The starting design is an 89-residue minibinder that lays its second helix across a DUF7662 domain-containing protein from Alphaproteobacteria, with support from its first helix and the loop between them. All structures and binding effects described here are inferred by computation, not measured.

Target sequence: MGKYDALGTFLRRWRRRNDAEGVELRFAHIEDIIGGLLPRGAAEPEWWCANGRADAHAPHRRAWLDAGFEAIAEPKAETVYFKKRPTL

Starting design: PVRLAELSDEELARYVAAKFNEWMAPEPGAPEDNQVSYKTPEDRAWTFHRLVERLAFEAGVERLSEALQERLGRAFLEFVPRWLAAQAQ

Computed backbone of the complex, before any changes:
């Protein structure tokens, strides 16, 4: 089980229950979901949304990308908007 | 919910230590920049901030008082050297 698997599970469940385009979570709420603290890298927007399709290489990004979401962080506000990906 | 301000300094230090161990466990196989750390001053500042914010979240408040944050800071500084020594084993 990866550290971020619980976030992916949360987002898949949220998606099934909600028609909205996405959901905003605070860093603290994400930490509650995963049962651990975010690392210092999470202070960078690139940690959440790296450029290019190869950005799924990191285990943390894979958790929400596989759940069908992109992440758009506002680190100064300590929030992340998880936006539903188009189903190409 | 735990009322952190009502704890003695010793009780607070024990609570912080338990939360630290629970939340700071290394993630095997993760890259160094994807690990929660306290090796550098920057890592310690970040990690302490996240700990304070997570405790506020659990308490259902927007922000812990400055006095409580100061007490937490002292407890954290006291705990970290012992934790580092234990990890070196």
């Amino acid at each position: 089980m990866g550290k971020y698997d619980a976030l992916g599970t949360f987002l898949r469940r949220w998606r099934r229950r909600n028609d909205a385009e996405g959901v905003e979570l605070r860093f603290a709420h994400i930490e509650d979901i995963i049962g651990g603290l975010l690392p210092r890298g999470a202070a960078e927007p690139e940690w959440w949304c790296a450029n290019g399709r190869a950005d799924a290489h990191a285990p943390h990004r894979r958790a929400w990308l596989d759940a069908g979401f992109e992440a758009i962080a506002e680190p100064k506000a300590e929030t992340v908007y998880f936006k539903k990906r188009p189903t190409l | 919910p735990v009322r952190l301000a009502e704890l003695s300094d010793e009780e607070l230090a024990r609570y912080v230590a338990a939360k630290f161990n629970e939340w700071m466990a290394p993630e095997p196989g993760a890259p160094e920049d994807n690990q929660v750390s306290y090796k550098t001053p920057e890592d310690r500042a970040w990690t302490f901030h996240r700990l304070v914010e997570r405790l506020a979240f659990e308490a259902g408040v927007e922000r812990l008082s400055e006095a409580l944050q100061e007490r937490l800071g002292r407890a954290f500084l006291e705990f970290v050297p012992r934790w580092l020594a234990a990890q070196a084993q």

On the binder's second helix, Trp46 nestles among target Phe27, Pro39, Arg40, Ala42 and Ala43. Binder His49, Arg50 and Arg54 face an acidic patch formed by target Glu31, Asp32 and Glu78, while binder Phe57 lies against target Arg26, Ala28, His29 and Asp32. Elsewhere, binder Trp23 and Val36 touch target Leu37. Each change below is made to the parent sequence, meaning the best binder so far.

## Design 1: loop position 38

Q: Would p.Tyr38Val hurt how this binder sticks to the target?

A: No, it is predicted to help, actually. Neither the large aromatic tyrosine nor the small, branched valine keeps a steady contact with the target, so contacts do not explain the gain. Valine may suit the loop's shape better. The change joins the parent sequence.

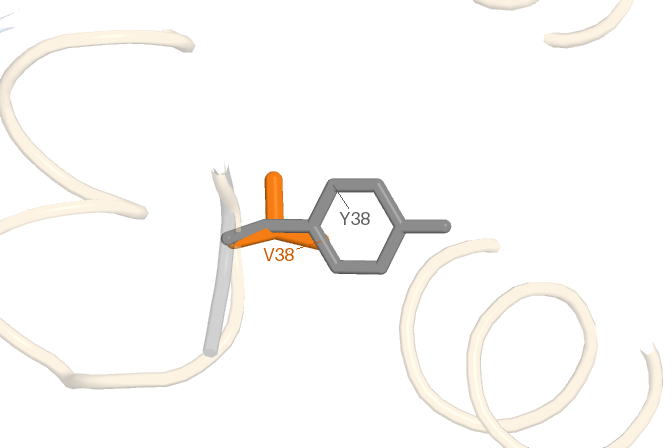
Close-up of p.Tyr38Val, with the old side chain gray and the new one orange; target residues, blue in close-ups, are too distant to appear here. Only one of the repeated predictions is pictured each time, with dashes for its possible hydrogen bonds; the text follows the consensus of the predictions, so the two can differ.

## Design 2: second helix, position 42

Q: Up, down, or flat: binding after p.Glu42Asn?

A: Flat, by prediction. Glutamate rests against target Arg40, and the shorter, neutral asparagine does the same, suggesting that this contact does not need a negative charge. The parent sequence keeps Glu42.

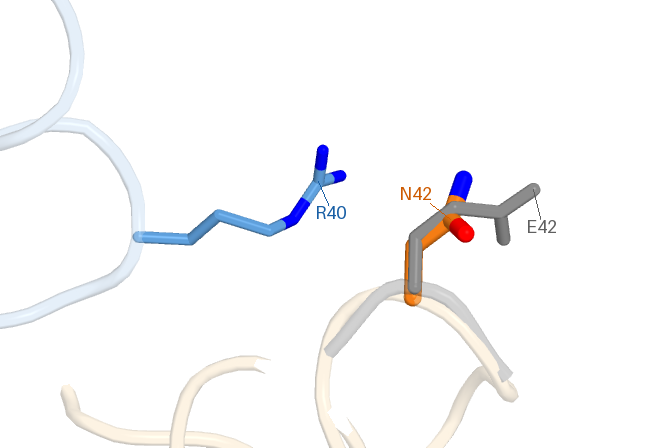
The p.Glu42Asn change beside target Arg40.

## Design 3: second helix, position 50

Q: Which label fits p.Arg50Asn: beneficial, detrimental, or neutral?

A: Detrimental, as modelled. Arginine forms salt bridges with target Glu31 and Glu78 while lying against target Phe27 and Leu37. Asparagine only touches Glu31. Losing both the positive charge and the reach probably accounts for the decline, and Arg50 stays.

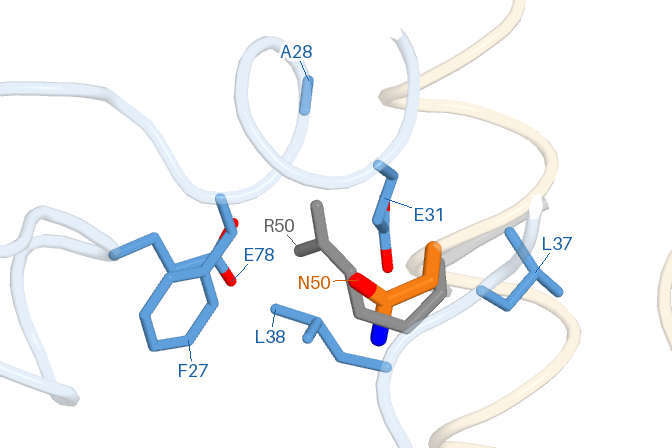
The p.Arg50Asn change among target Phe27, Ala28, Glu31, Leu37, Leu38 and Glu78.

## Design 4: second helix, position 46

Q: Is p.Trp46Val bad news for binding?

A: Yes, predicted binding suffers badly. Tryptophan fits against target Phe27, Pro39, Arg40, Ala42 and Ala43, and hydrogen-bonds to the backbone of target Leu38 and Pro39. With valine, the binder cannot be placed reliably on the target. Valine has neither the broad ring nor a side-chain hydrogen-bond donor, so the design probably loses an anchor. Trp46 stays.

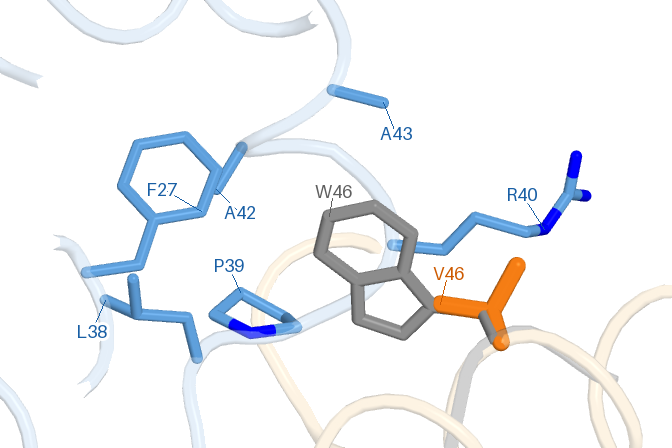
The p.Trp46Val variant laid onto the parent's pose, with target Phe27, Leu38, Pro39, Arg40, Ala42 and Ala43.

## Design 5: second helix, position 54

Q: Would p.Arg54Lys weaken the binder's hold on the target?

A: No, little effect is expected. Like arginine, lysine hydrogen-bonds to the backbone of target Glu31 and touches Glu31 and Leu37. Although still positive, it loses the salt bridge and packing with target Asp32, which suggests that these add little. The parent sequence keeps Arg54.

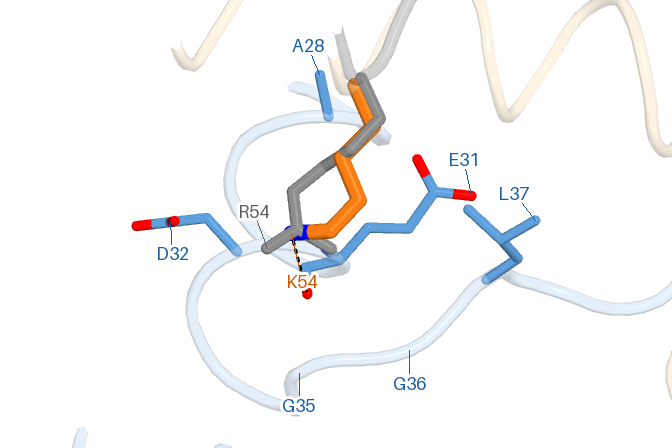
The p.Arg54Lys change near target Glu31, Asp32 and Leu37.

## Design 6: loop position 27

Q: Does binding go up, go down, or stay flat after p.Glu27Asp?

A: Up, according to the prediction. Both acidic residues sit against target Lys3, so no new contact explains the gain. Aspartate is one carbon shorter and may hold its charge near the lysine with less flexibility. Asp27 joins Val38 in the parent sequence.

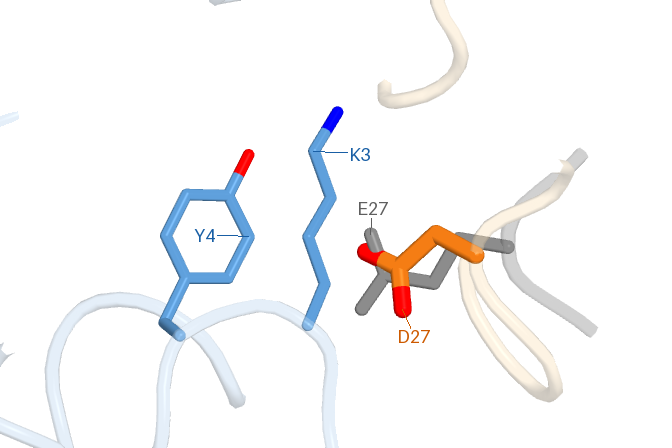
The p.Glu27Asp change beside target Lys3 and Tyr4.

## Design 7: loop position 8

Q: Is p.Ser8Thr best labelled beneficial, detrimental, or neutral?

A: Neutral, as computed. Threonine keeps serine's hydroxyl and adds a methyl group, and neither residue steadily touches the target. Elsewhere, binder Glu58 comes close to the similarly charged target Asp32, as it does in the starting design. Ser8 stays.

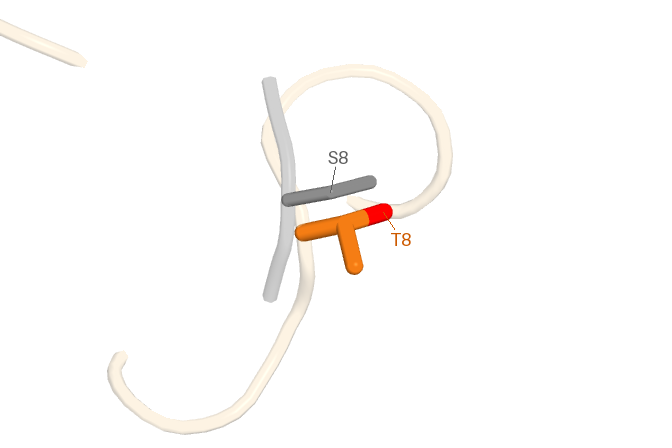
The p.Ser8Thr change, with no target residue near enough to draw.

## Design 8: second helix, position 43

Q: Frankly, is p.Asp43Asn bad news for binding?

A: No, the predicted news is neutral. Aspartate forms a salt bridge with target Arg40, whereas its uncharged counterpart only grazes that residue. The bridge seems to be worth little overall, perhaps because water competes for both charges. Asp43 stays.

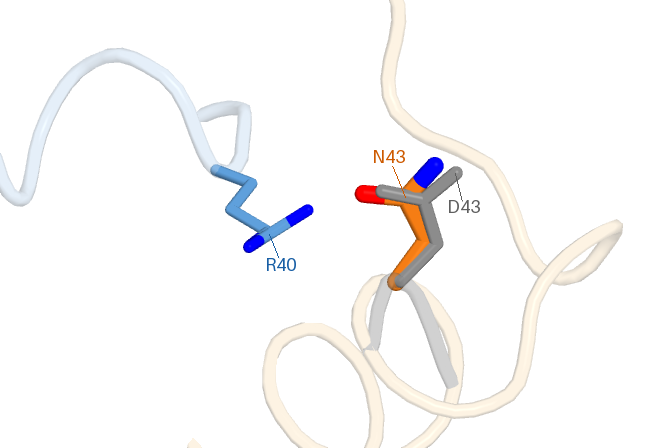
The p.Asp43Asn change beside target Arg40.

## Design 9: loop position 35

Q: Would p.Gln35Ile hurt the binder's grip?

A: No, the prediction shows no real effect. Glutamine brushes target Pro39, while the hydrophobic isoleucine has no lasting contact. Binder Asn34 also loses its hydrogen bonds to target Trp47 and His60, and binder Met24 takes over from Val36 against target Leu37. The loop may have more than one workable arrangement. Gln35 stays.

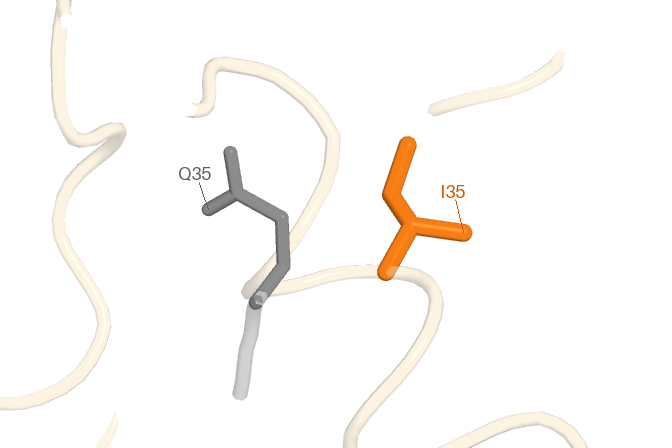
The p.Gln35Ile change, with the old binder laid onto the new pose and no target residue near enough to draw.

## Design 10: second helix, position 53

Q: Up, down, or flat: binding after p.Glu53Val?

A: Flat, as modelled. Glutamate sits near target Glu78, pairing two negative charges. Valine removes that pairing but makes only glancing contact with target Ala28 and Glu78. Any repulsion may be too mild for its removal to matter. Glu53 stays.

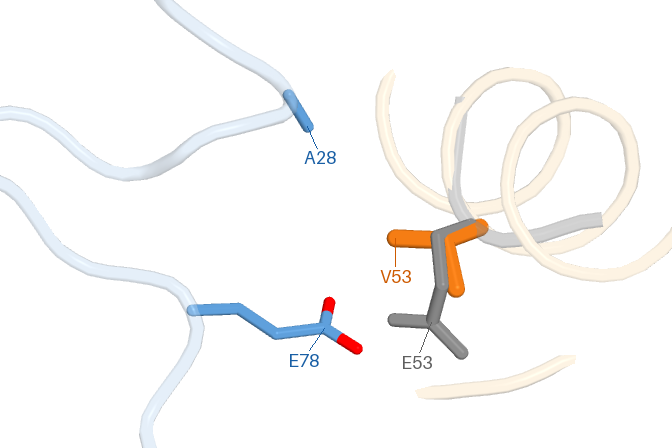
The p.Glu53Val change near target Ala28 and Glu78.

## Design 11: first helix, position 20

Q: Beneficial, detrimental, or neutral: which describes p.Phe20Gly?

A: Beneficial, by prediction. Neither residue holds a contact with the target, and binder Val36 loses a contact with target Pro39, so the contacts leave the gain unexplained. Glycine usually destabilizes helices, but removing the bulky ring might let this binder settle differently. Gly20 joins Asp27 and Val38 in the parent sequence.

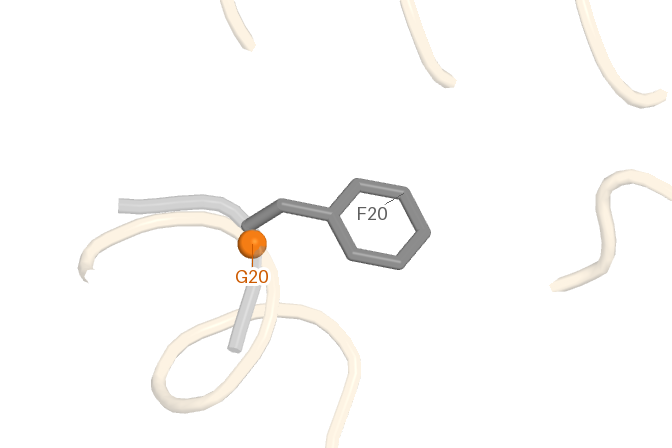
The p.Phe20Gly change, with no target residue within drawing distance.

## Design 12: loop position 34

Q: Does p.Asn34Asp spell bad news for binding?

A: No, computed binding is about the same. Asparagine hydrogen-bonds to target Trp47 and His60 and rests against Trp47. Aspartate, similar in shape but charged, keeps only the hydrogen bond to Trp47, so the other contacts appear dispensable. Asn34 stays.

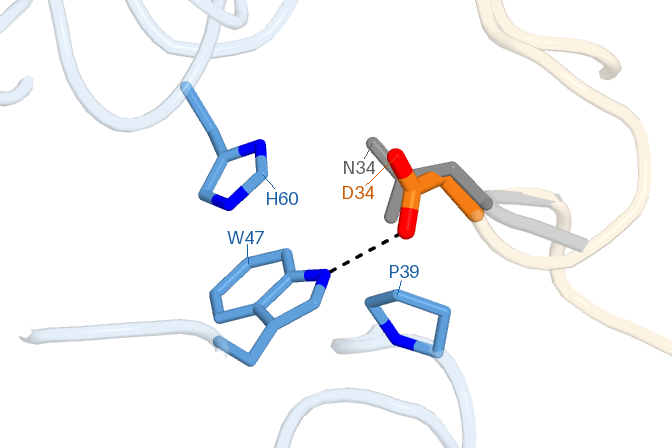
The p.Asn34Asp change near target Pro39, Trp47 and His60.

## Design 13: second helix, position 54

Q: Would p.Arg54His hurt how the binder sticks?

A: No, no real effect is predicted. The shorter, mostly uncharged histidine gives up arginine's contacts with target Glu31 and Asp32 and only skims target Leu37. Meanwhile, binder Trp23 gains contacts with target Glu31, Asp32 and Gly35, which may compensate. As with lysine, the salt bridge appears optional. Arg54 stays.

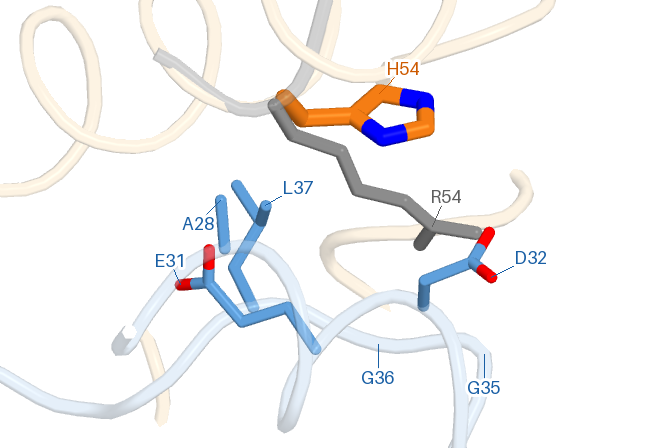
The p.Arg54His change near target Glu31, Asp32, Gly35 and Leu37.

## Design 14: second helix, position 43

Q: After p.Asp43Gln, is binding up, down, or flat?

A: Flat, as computed. The longer, neutral glutamine loses the salt bridge to target Arg40 and finds no steady partner, while binder Val36 regains contact with target Pro39. This agrees with the asparagine result: the charge here seems to matter little. Asp43 stays.

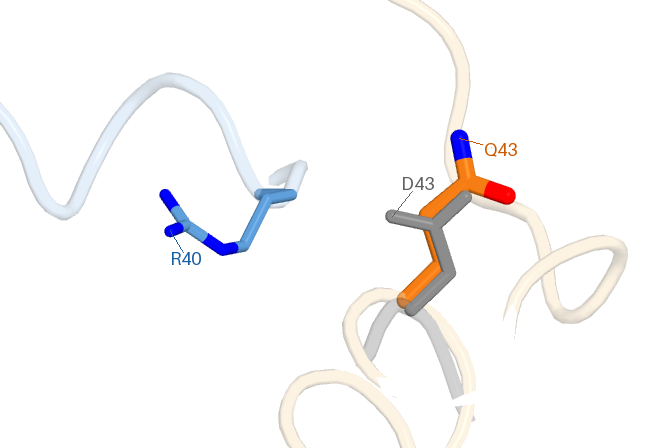
The p.Asp43Gln change beside target Arg40.

## Design 15: second helix, position 53

Q: Which label suits p.Glu53His: beneficial, detrimental, or neutral?

A: Neutral, by prediction. Histidine removes the negative charge beside target Glu78 but scarcely reaches that residue or target Ala28. Binder Trp23 picks up a contact with target Gly36, without evident benefit. Glu53 stays.

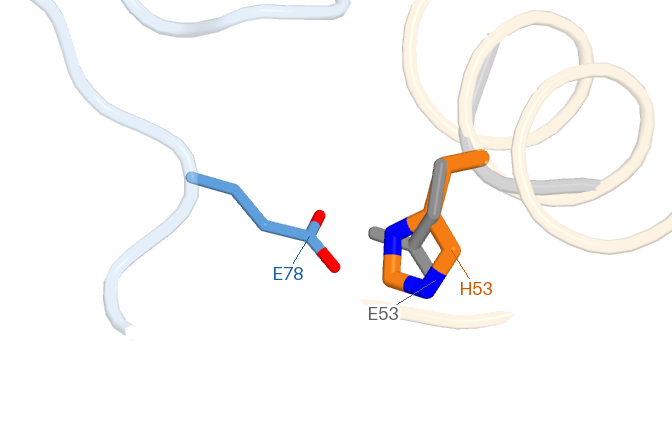
The p.Glu53His change beside target Glu78.

## Design 16: second helix, position 53

Q: Plainly put, is p.Glu53Met bad news for binding?

A: No, it is modelled as neutral. The flexible, nonpolar methionine also ends the like-charge pairing, yet only brushes target Ala28 and Glu78. As with valine and histidine, removing the charge without adding a firm contact seems to gain nothing. Glu53 stays.

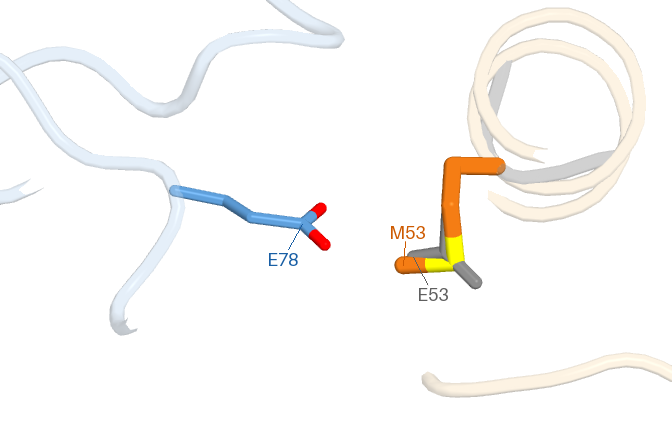
The p.Glu53Met change beside target Glu78.

## The resulting design

The best is design 11, which combines p.Phe20Gly, p.Glu27Asp and p.Tyr38Val.

Final sequence: PVRLAELSDEELARYVAAKGNEWMAPDPGAPEDNQVSVKTPEDRAWTFHRLVERLAFEAGVERLSEALQERLGRAFLEFVPRWLAAQAQ

It is predicted to bind far better than the starting design, and its interface is modelled with confidence. It keeps the starting contacts and adds a backbone-to-backbone hydrogen bond between binder Trp23 and target Leu37, a salt bridge between binder Asp43 and target Arg40, and packing of binder Arg50 against target Glu31. None of these additions involves a changed residue directly.

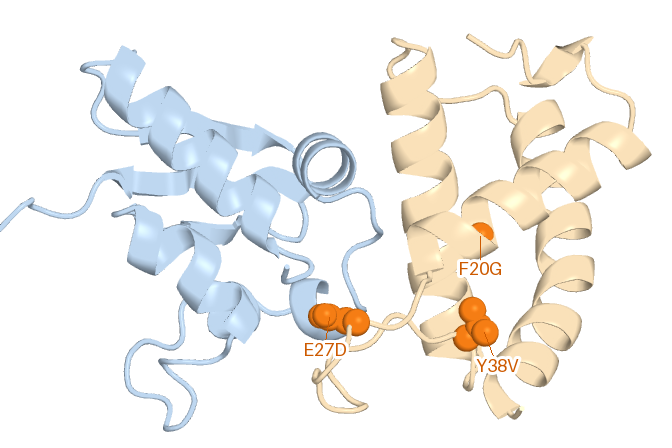
The whole final complex, with the target pale blue, the binder pale orange, and the side chains that differ from the start as orange spheres.

## What this target wants from a binder

The predictions favor a helix that presents two key side chains. At binder position 46, they favor tryptophan, whose broad ring covers the surface around target Phe27 and Pro39 while hydrogen-bonding to the backbone. At position 50, they favor a long, positive arginine that reaches both target Glu31 and Glu78. Smaller replacements like those tried are best avoided, especially at 46. Binder Trp23, His49 and Phe57 also line the interface, but their importance is untested.

Around this core, the predictions favor smaller residues at three binder positions: aspartate at 27, beside target Lys3, and glycine at 20 and valine at 38, where any effect is probably indirect. They tolerate the replacements tried at binder positions 8, 34, 35, 42, 43, 53 and 54. They give little reason to guard the salt bridges at 43 and 54, or to expect a gain simply from removing the negative charge at 53.